# A minibinder for a bacterial SRPBCC domain protein

The target was a bacterial ligand-binding SRPBCC domain-containing protein.

Target sequence: MIIKIKSRLSCPFDCIISNFDIALFNALKPPLVPLKVIRFDGCLKGDEVHLELGFGKTWKSVIVDNSKTDNQWCFIDEGFALPTPLKFWRHIHKVEKLSDSESLILDHIVFKSSSKLLDILIYPLLFIQFKIRTPLYKKFFKTIHA

Starting binder sequence: QPSRAARRRLARLREELKVARALIVIARALLKKFGGRSPNGDEYRFLRRYGRFLERAEARLEREIARQ

Modelled complex:
């Protein structure tokens, strides 16, 4: 299953990419899932994120790619320990410069569970969790770049 | 005697039912959280629809397992 969420922000590209850190990650915590950050290394290749989701469930991912140009920053995390029923998780994070004062954040998720039915059942919950990032990004970067 | 394929199919259906039931528990817990704070909000309406969707899937899985 694929989720793509685009968020347009009135914040310069360099401001966004320099603030993609633990403070932003905490601001993006989904309100619909109990989530505790155990480890957060950053966004560089090899950096890891470890989460506890309650009920003994854990989530561990690693940054497998990080690339930057003058107009685009992209990093990709992949899950290496995922809660049942998830079997595959790739999250492509992309920040694009639209102008000197505007940027676009793309959250592009590819996931697979143990069956197609389970993909369909979990998709609406995952979609809303990432859809709510847009107002959270706007709120966060408004306080940084006001 | 059930074949390997039949055993694997039943195991998949049972896993799907277990996960559907877990998702229903989560949706009901979230409905309580948002029902006390925002009973007419978008999150509450989404969770009600999602909960009904999950309950229909649970019932279908129960019927399918019964036919095995």
């Amino acid at each position: 299953m694929i989720i793509k969420i685009k968020s347009r922000l009135s914040c310069p590209f360099d401001c966004i990419i320099s603030n993609f850190d633990i403070a932003l990650f905490n601001a993006l915590k989904p309100p619909l899932v109990p989530l505790k950050v155990i480890r957060f290394d950053g966004c560089l290749k090899g950096d890891e994120v470890h989460l506890e989701l309650g009920f003994g469930k854990t989530w561990k991912s690693v940054i497998v790619d990080n690339s930057k140009t003058d107009n685009q920053w992209c990093f990709i995390d992949e899950g290496f320990a995922l809660p049942t029923p998830l079997k595959f998780w790739r999250h492509i994070h992309k920040v694009e410069k639209l102008s000197d004062s505007e940027s676009l954040i793309l959250d592009h998720i590819v996931f697979k569970s143990s069956s197609k039915l389970l993909d369909i059942l979990i998709y609406p919950l995952l979609f809303i969790q990432f859809k709510i990032r847009t107002p959270l990004y706007k709120k966060f970067f408004k306080t940084i770049h006001a | 005697q059930p074949s390997r394929a039949a055993r694997r199919r039943l195991a998949r259906l049972r896993e799907e039912l277990k996960v559907a039931r877990a998702l229903i528990v989560i949706a009901r817990a979230l409905l309580k959280k948002f029902g006390g704070r925002s009973p007419n909000g978008d999150e509450y309406r989404f969770l009600r629809r999602y909960g009904r969707f999950l309950e229909r899937a649970e019932a279908r899985l129960e019927r399918e397992i019964a036919r095995q």

All structures and binding outcomes described here were predicted by computation, not measured.

## Binder helix 1 and the target's loops

The first variant was E15D/K33R/F34L/Y50F. On binder helix 1, Glu15 hydrogen-bonded to target Ser114, Lys33 grazed target Pro31, and Phe34 lay against target Leu32. On helix 2, Tyr50 contacted target Pro124 and Leu125 and hydrogen-bonded to the Leu121 backbone. The variant was a clear loser in predicted binding, and the starting sequence remained the working design. It could not be placed reliably on the target. Phenylalanine lacks tyrosine's hydroxyl and aspartate is shorter than glutamate, so both hydrogen bonds may have suffered.

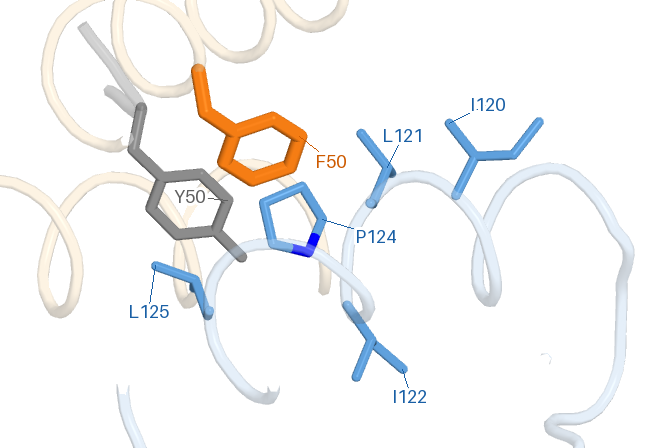
Y50F near target Leu121, Pro124 and Leu125, with the old side chain gray, the new one orange and target residues blue. Dashes in these pictures mark polar contacts in a single prediction; some don't hold up in repeat predictions, and the text doesn't count them.

E15N/V19Y/F46L changed binder Glu15 again, along with Val19, which rested on target Pro85 and Leu118, and Phe46, which covered target Pro124 and Ile128. Predicted affinity was far lower than for the working design. Binder Tyr19 added packing and a hydrogen bond to target Thr84, but Asn15 only brushed Ser114 and Leu118, and Leu46 kept Ile128 alone. Binder Phe34 also left target Leu32. These losses probably outweighed the gain.

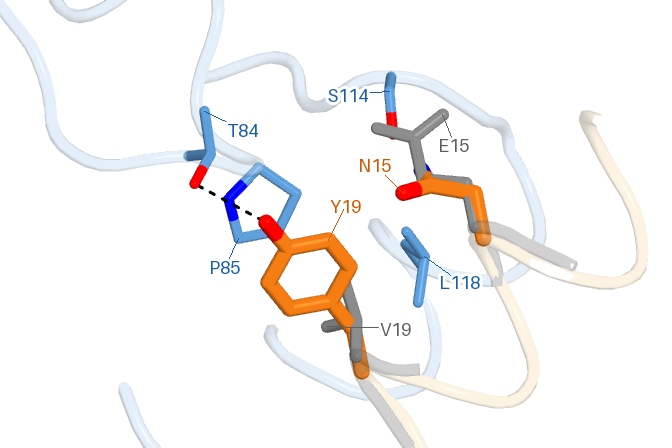
V19Y and E15N beside target Thr84, Pro85, Ser114 and Leu118.

E15I/L23R/F34I replaced the binder's partners for target Ser114, Leu121 and Leu32, respectively. Computed affinity turned out much lower, with no dependable binding mode. An isoleucine side chain cannot hydrogen-bond to serine, and arginine would bring charge against the nonpolar Leu121; either could have contributed.

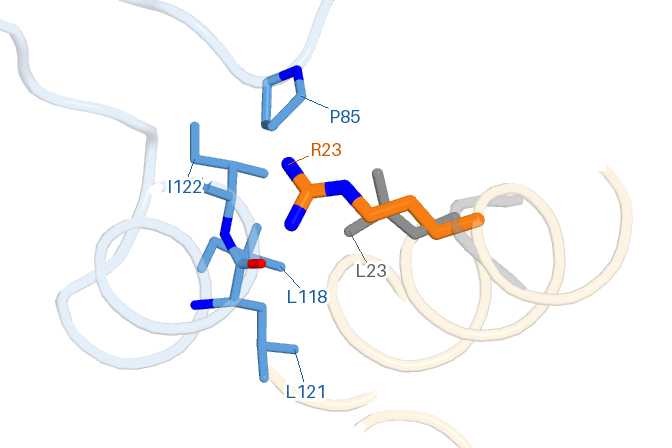
L23R, overlaid on the earlier design's pose, near target Leu118, Leu121 and Ile122.

## The target surface from Ser115 to Ile128

D42A/F46Y/Y50W altered binder helix 2. Asp42 had no persistent target contact, while Phe46 and Tyr50 shared target Pro124, with Tyr50 also bonded to the Leu121 backbone. This was a predicted winner and became the working design. Binder Trp50 preserved the hydrogen bond and packing, Tyr46 met target Pro124 and Phe127, and Ala42 stayed off the interface. Binder Ile26, Glu43 and Phe53 gained target Leu125, Ile128 and Ile120, respectively, although Phe34 lost Leu32. Tryptophan plausibly suited the site by combining a broad ring with an NH donor, but no mutation was tested alone.

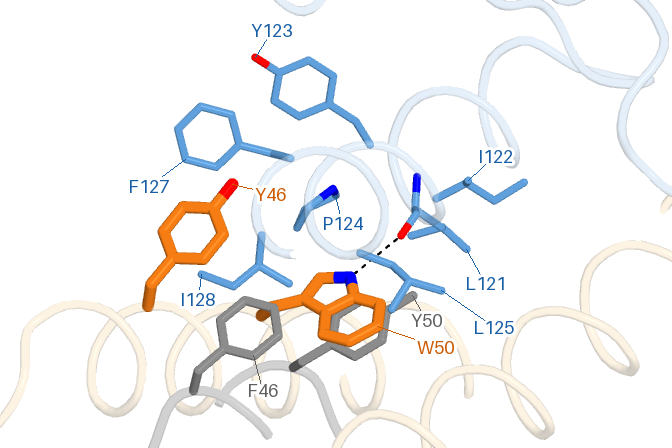
Y50W and F46Y against target Leu121, Pro124, Leu125 and Phe127.

In E16Q/K33S/Y46L/L61Q, the first mutation replaced binder Glu16, which hydrogen-bonded to target Ser115 and lay along Leu117 and Leu118. Binder Lys33 had contacted target Pro31, Tyr46 the Pro124 and Phe127 pair, and Leu61 target Leu117. Expected affinity was far below that of the working design, and the complex was poorly defined. Losing the ring at 46 and placing polar glutamine against target Leu117 may have weakened both ends of helix 2.

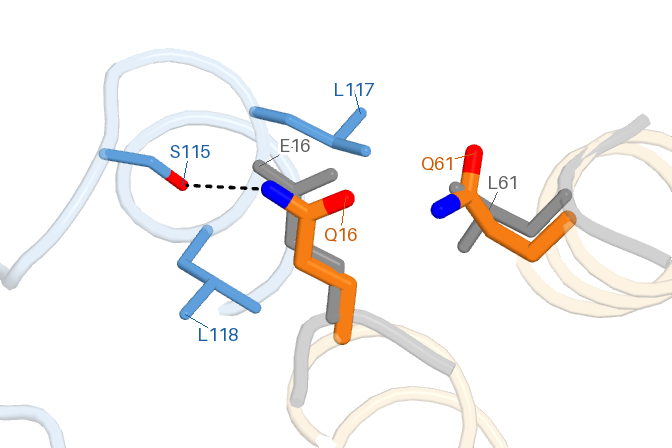
E16Q and L61Q near target Ser115, Leu117 and Leu118.

P2L/L30Y/L47V involved binder Pro2, in a loop without steady target contact, Leu30, against target Leu32, and Leu47, against target Ile128. Predicted affinity turned out essentially unchanged, and the working design was retained. Binder Leu2 made no lasting contact, Tyr30 engaged only target Leu32, and Val47 scarcely reached Ile128. The larger ring found no additional partner in this model, which may explain the lack of gain.

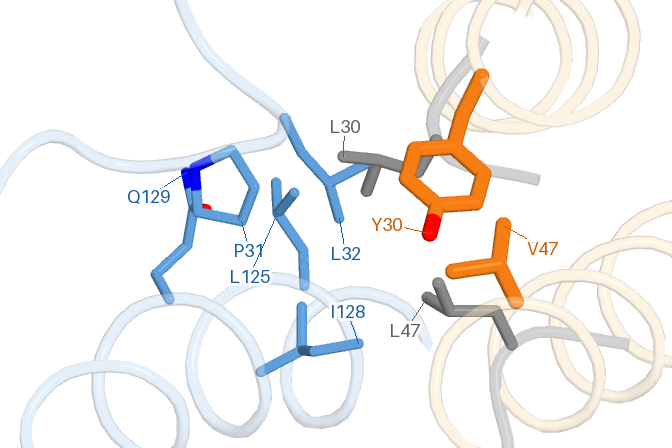
L30Y and L47V near target Pro31, Leu32 and Ile128.

E16L/I26Q/Y46K replaced binder Glu16 at target Ser115, Ile26 on target Leu125, and Tyr46 on target Pro124 and Phe127. It lost heavily in modelled binding, giving no trustworthy complex. The likely problem was mismatched chemistry: a hydrocarbon replaced a hydrogen-bonding group, while polar or charged groups replaced side chains covering hydrophobic surface.

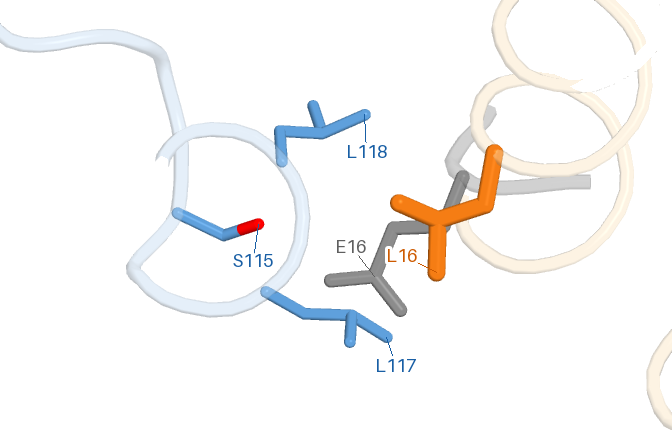
E16L beside target Ser115, Leu117 and Leu118.

## The Pro31 loop and the adjoining target surface

E15H/L30Y/K33L/F53M changed binder Glu15, bonded to target Ser114; Leu30, on target Leu32; Lys33, on target Pro31; and Phe53, on target Ile120 and Leu121. Predicted affinity was higher, and all four mutations were carried into the working design. Binder His15 kept the Ser114 bond, Leu33 covered both Pro31 and Leu32, and Met53 retained only Leu121. Binder Tyr30 now packed against target Pro31, Leu32, Leu125 and Ile128 and hydrogen-bonded to Gln129 and the Pro31 backbone. This bridge between the target's loop and helical surface may have helped. However, L30Y had brought no gain alongside P2L/L47V, so any benefit probably depended on its neighbors.

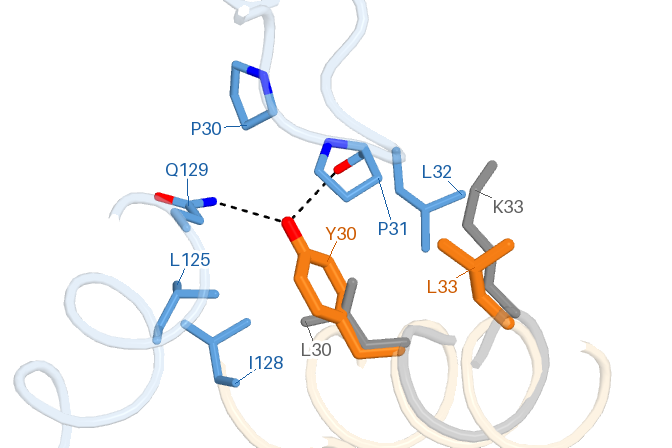
L30Y and K33L among target Pro31, Leu32, Leu125, Ile128 and Gln129.

E16T/Y46R/M53D/A57F altered binder Glu16 at target Ser115, Tyr46, now touching target Pro124, Phe127 and Ile128, and Met53 and Ala57, both on target Leu121. Computed affinity fell sharply, and no reliable arrangement emerged. Arginine and aspartate would put charges on hydrophobic patches, and threonine may have been too short to reach Ser115.

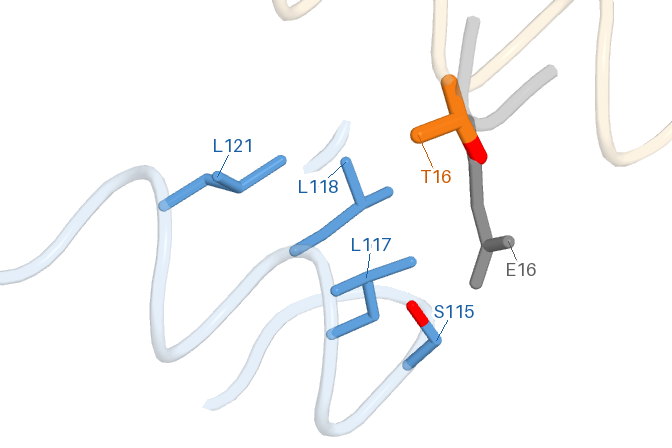
E16T near target Ser115, Leu117 and Leu118.

E43W/W50N/M53A/A57Y ran along binder helix 2, where Glu43 touched target Ile128 and Trp50, Met53 and Ala57 converged on target Leu121. It was a decided loser in predicted binding, with the binder's placement left uncertain. Shrinking positions 50 and 53 probably uncovered target Leu121, Pro124 and Leu125, and the rings added elsewhere apparently did not compensate.

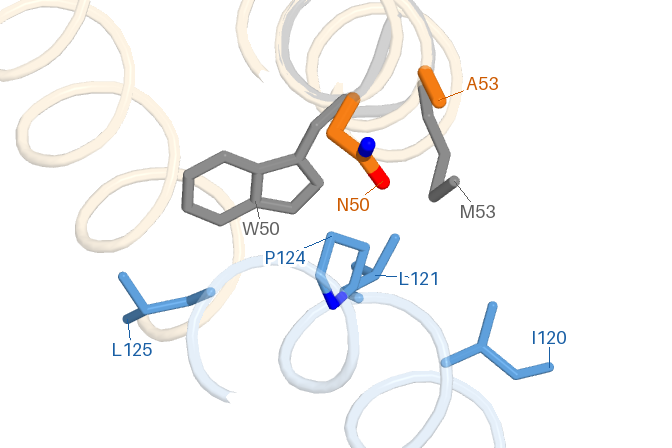
W50N and M53A, overlaid on the earlier design's pose, near target Ile120, Leu121, Pro124 and Leu125.

E16M/I26L/F34I/Y46H changed binder Glu16 at target Ser115, Ile26 on target Leu125, Phe34, now on target Ile132, and Tyr46 over target Pro124, Phe127 and Ile128. Modelled affinity was much lower than for the working design, and no convincing complex formed. Methionine is a poor hydrogen-bond partner and histidine is smaller than tyrosine, so the Ser115 bond and ring packing may both have suffered.

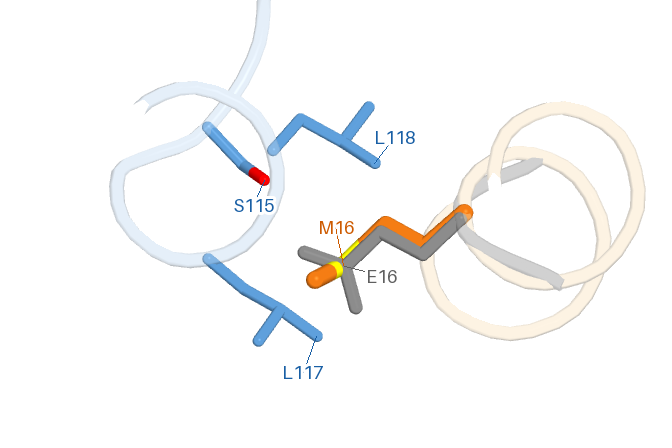
E16M, overlaid on the earlier design's pose, beside target Ser115, Leu117 and Leu118.

## Hydrophobic packing around target Leu121 and Leu125

I26K/L54K/L61M replaced the binder side chains resting on target Leu125, Leu121 and Leu117, respectively. Expected affinity turned out far lower, without a well-defined binding mode. Burying lysines against target leucines, with no compensating charge, seemed a likelier cause than the conservative change to methionine.

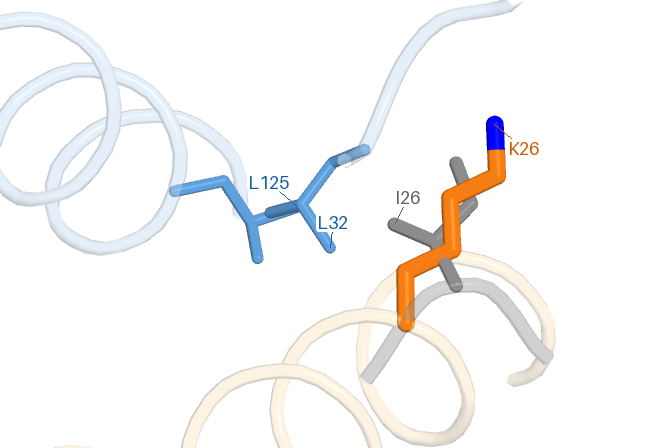
I26K near target Leu32 and Leu125.

L33K/L54V/A57L changed binder Leu33, on target Pro31 and Leu32, and Leu54 and Ala57, both on target Leu121. In predicted binding it lost by a wide margin. Binder Lys33 kept only Pro31 and Val54 hardly reached Leu121, although Leu57 contacted both Leu117 and Leu121. Added bulk at 57 apparently could not replace the packing lost at 33 and 54.

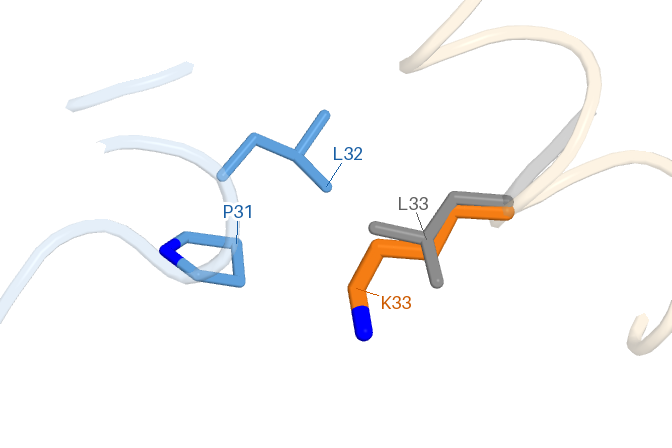
L33K beside target Pro31 and Leu32.

A20V/A29E/Y46W altered binder Ala20 and Ala29, which just grazed target Leu121 and Leu32, and Tyr46, on target Pro124, Phe127 and Ile128. Predicted affinity was lower than for the working design. Binder Val20 and Glu29 remained marginal, while Trp46 gained a hydrogen bond to the target's Pro124 backbone but lost Ile128. Binder Leu23 also lost target Ile122, and Tyr30 lost Ile128, suggesting that the bulkier side chains shifted the fit.

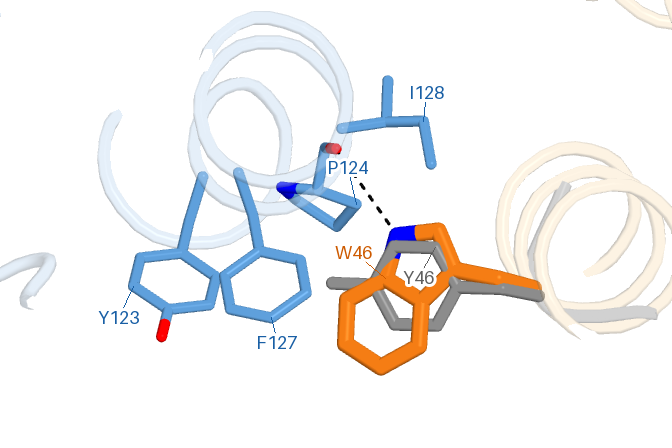
Y46W against target Pro124, Phe127 and Ile128.

V19Y/Y30F/Y46L/W50I changed binder Val19, on target Pro85 and Leu118; Tyr30, bonded to target Pro31 and Gln129; and Tyr46 and Trp50, both over target Pro124. Computed affinity turned out much lower. Binder Phe30 and Ile50 kept some packing but no hydrogen bonds, Leu46 held only target Ile128, and Leu33 and Glu43 lost target Leu32 and Ile128. Binder Tyr19 reached target Thr84, His15 packed on Ser114, and Leu23 and Ala27 met Leu125. The added packing probably could not replace the hydrogen bonds and aromatic surface.

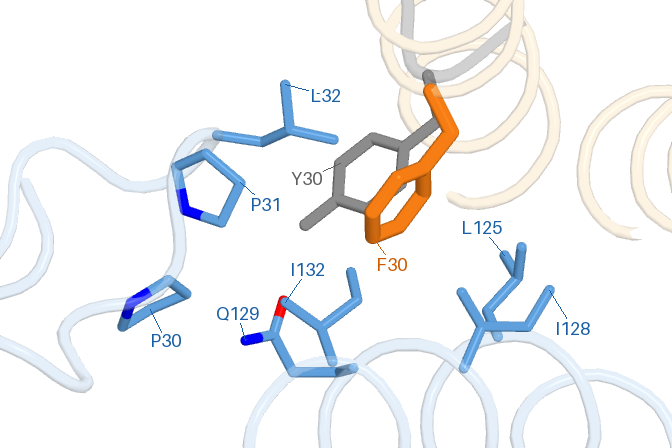
Y30F among target Pro31, Leu32, Leu125, Ile128 and Gln129.

L33M/E43K/L54F replaced binder Leu33 on target Pro31 and Leu32, Glu43 on target Ile128, and Leu54 on target Leu121. It was a heavy loser in modelled binding. Binder Phe54 extended to target Pro124 and Leu125, Lys43 to Ile132, Leu23 to Leu125, and Trp50 to Ile120. However, binder Met33 lost target Leu32, Glu16 lost Leu117, and Tyr30 lost both Leu125 and its Pro31 backbone bond. The larger residue at 54 may have displaced contacts that mattered more than those gained.

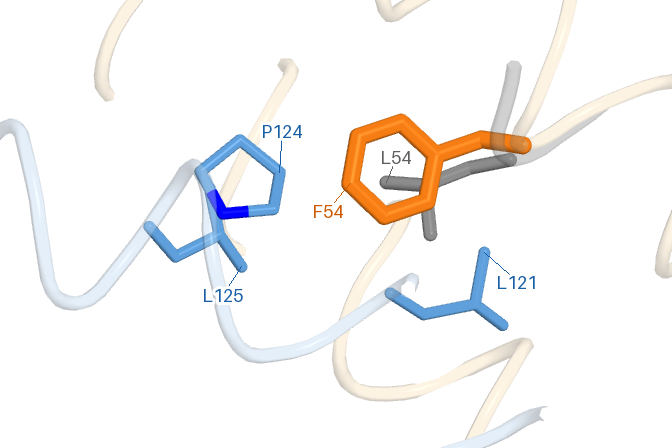
L54F against target Leu121, Pro124 and Leu125.

E16R/L23Q/L33S/F34M changed binder Glu16 at target Ser115, Leu23 on target Leu121 and Ile122, Leu33 on target Pro31 and Leu32, and Phe34 on target Ile132. Predicted affinity was far below that of the working design, and the binder could not be positioned with confidence. Reversing the charge at 16 while making 23 and 33 polar probably weakened helix 1 contacts along their length.

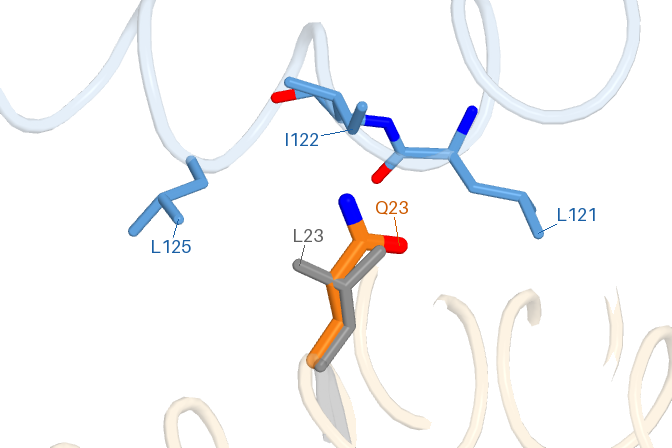
L23Q, overlaid on the earlier design's pose, near target Leu121, Ile122 and Leu125.

## The interface as a whole

The best design combined D42A/F46Y/Y50W with E15H/L30Y/K33L/F53M. Its interface was confidently modelled, and it was predicted to bind far better than the starting design.

Final binder sequence: QPSRAARRRLARLRHELKVARALIVIARAYLKLFGGRSPNGAEYRYLRRWGRMLERAEARLEREIARQ

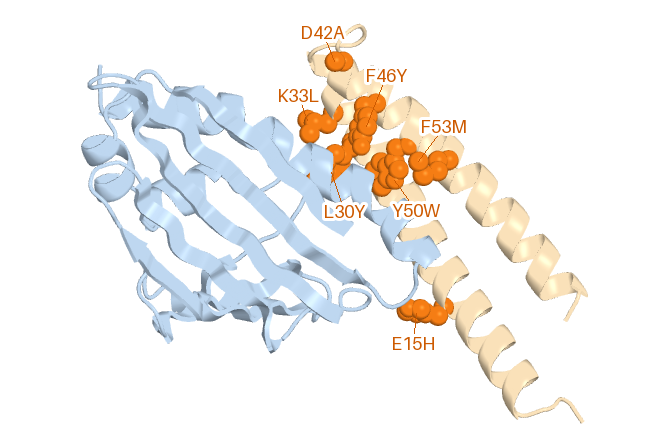
The final complex, with the target pale blue, the binder pale orange and side chains that differ from the start shown as orange spheres.

The predictions favored a continuous hydrophobic face secured by hydrogen bonds, although every position was varied in combination with others. Binder Leu23, Ile26, Met53, Leu54, Ala57 and Leu61 covered target Leu117, Leu121, Ile122 and Leu125. Binder Val19 met target Pro85 and Leu118, Leu33 met Pro31 and Leu32, and Phe34 met Ile132.

Aromatic residues with polar groups were favored at binder positions 30, 46 and 50: tyrosine bonding to target Pro31 and Gln129, tyrosine spanning Pro124, Phe127 and Ile128, and tryptophan bonding to the Leu121 backbone. At the target's serine loop, the predictions favored binder His15 bonded to Ser114 and Glu16 bonded to Ser115; every variant replacing Glu16 lacked a reliable binding mode.

The predictions argued against introducing charged or polar side chains opposite the target's leucines, giving up the rings at binder positions 46 and 50, resizing Leu54, and trading established hydrogen bonds for extra packing.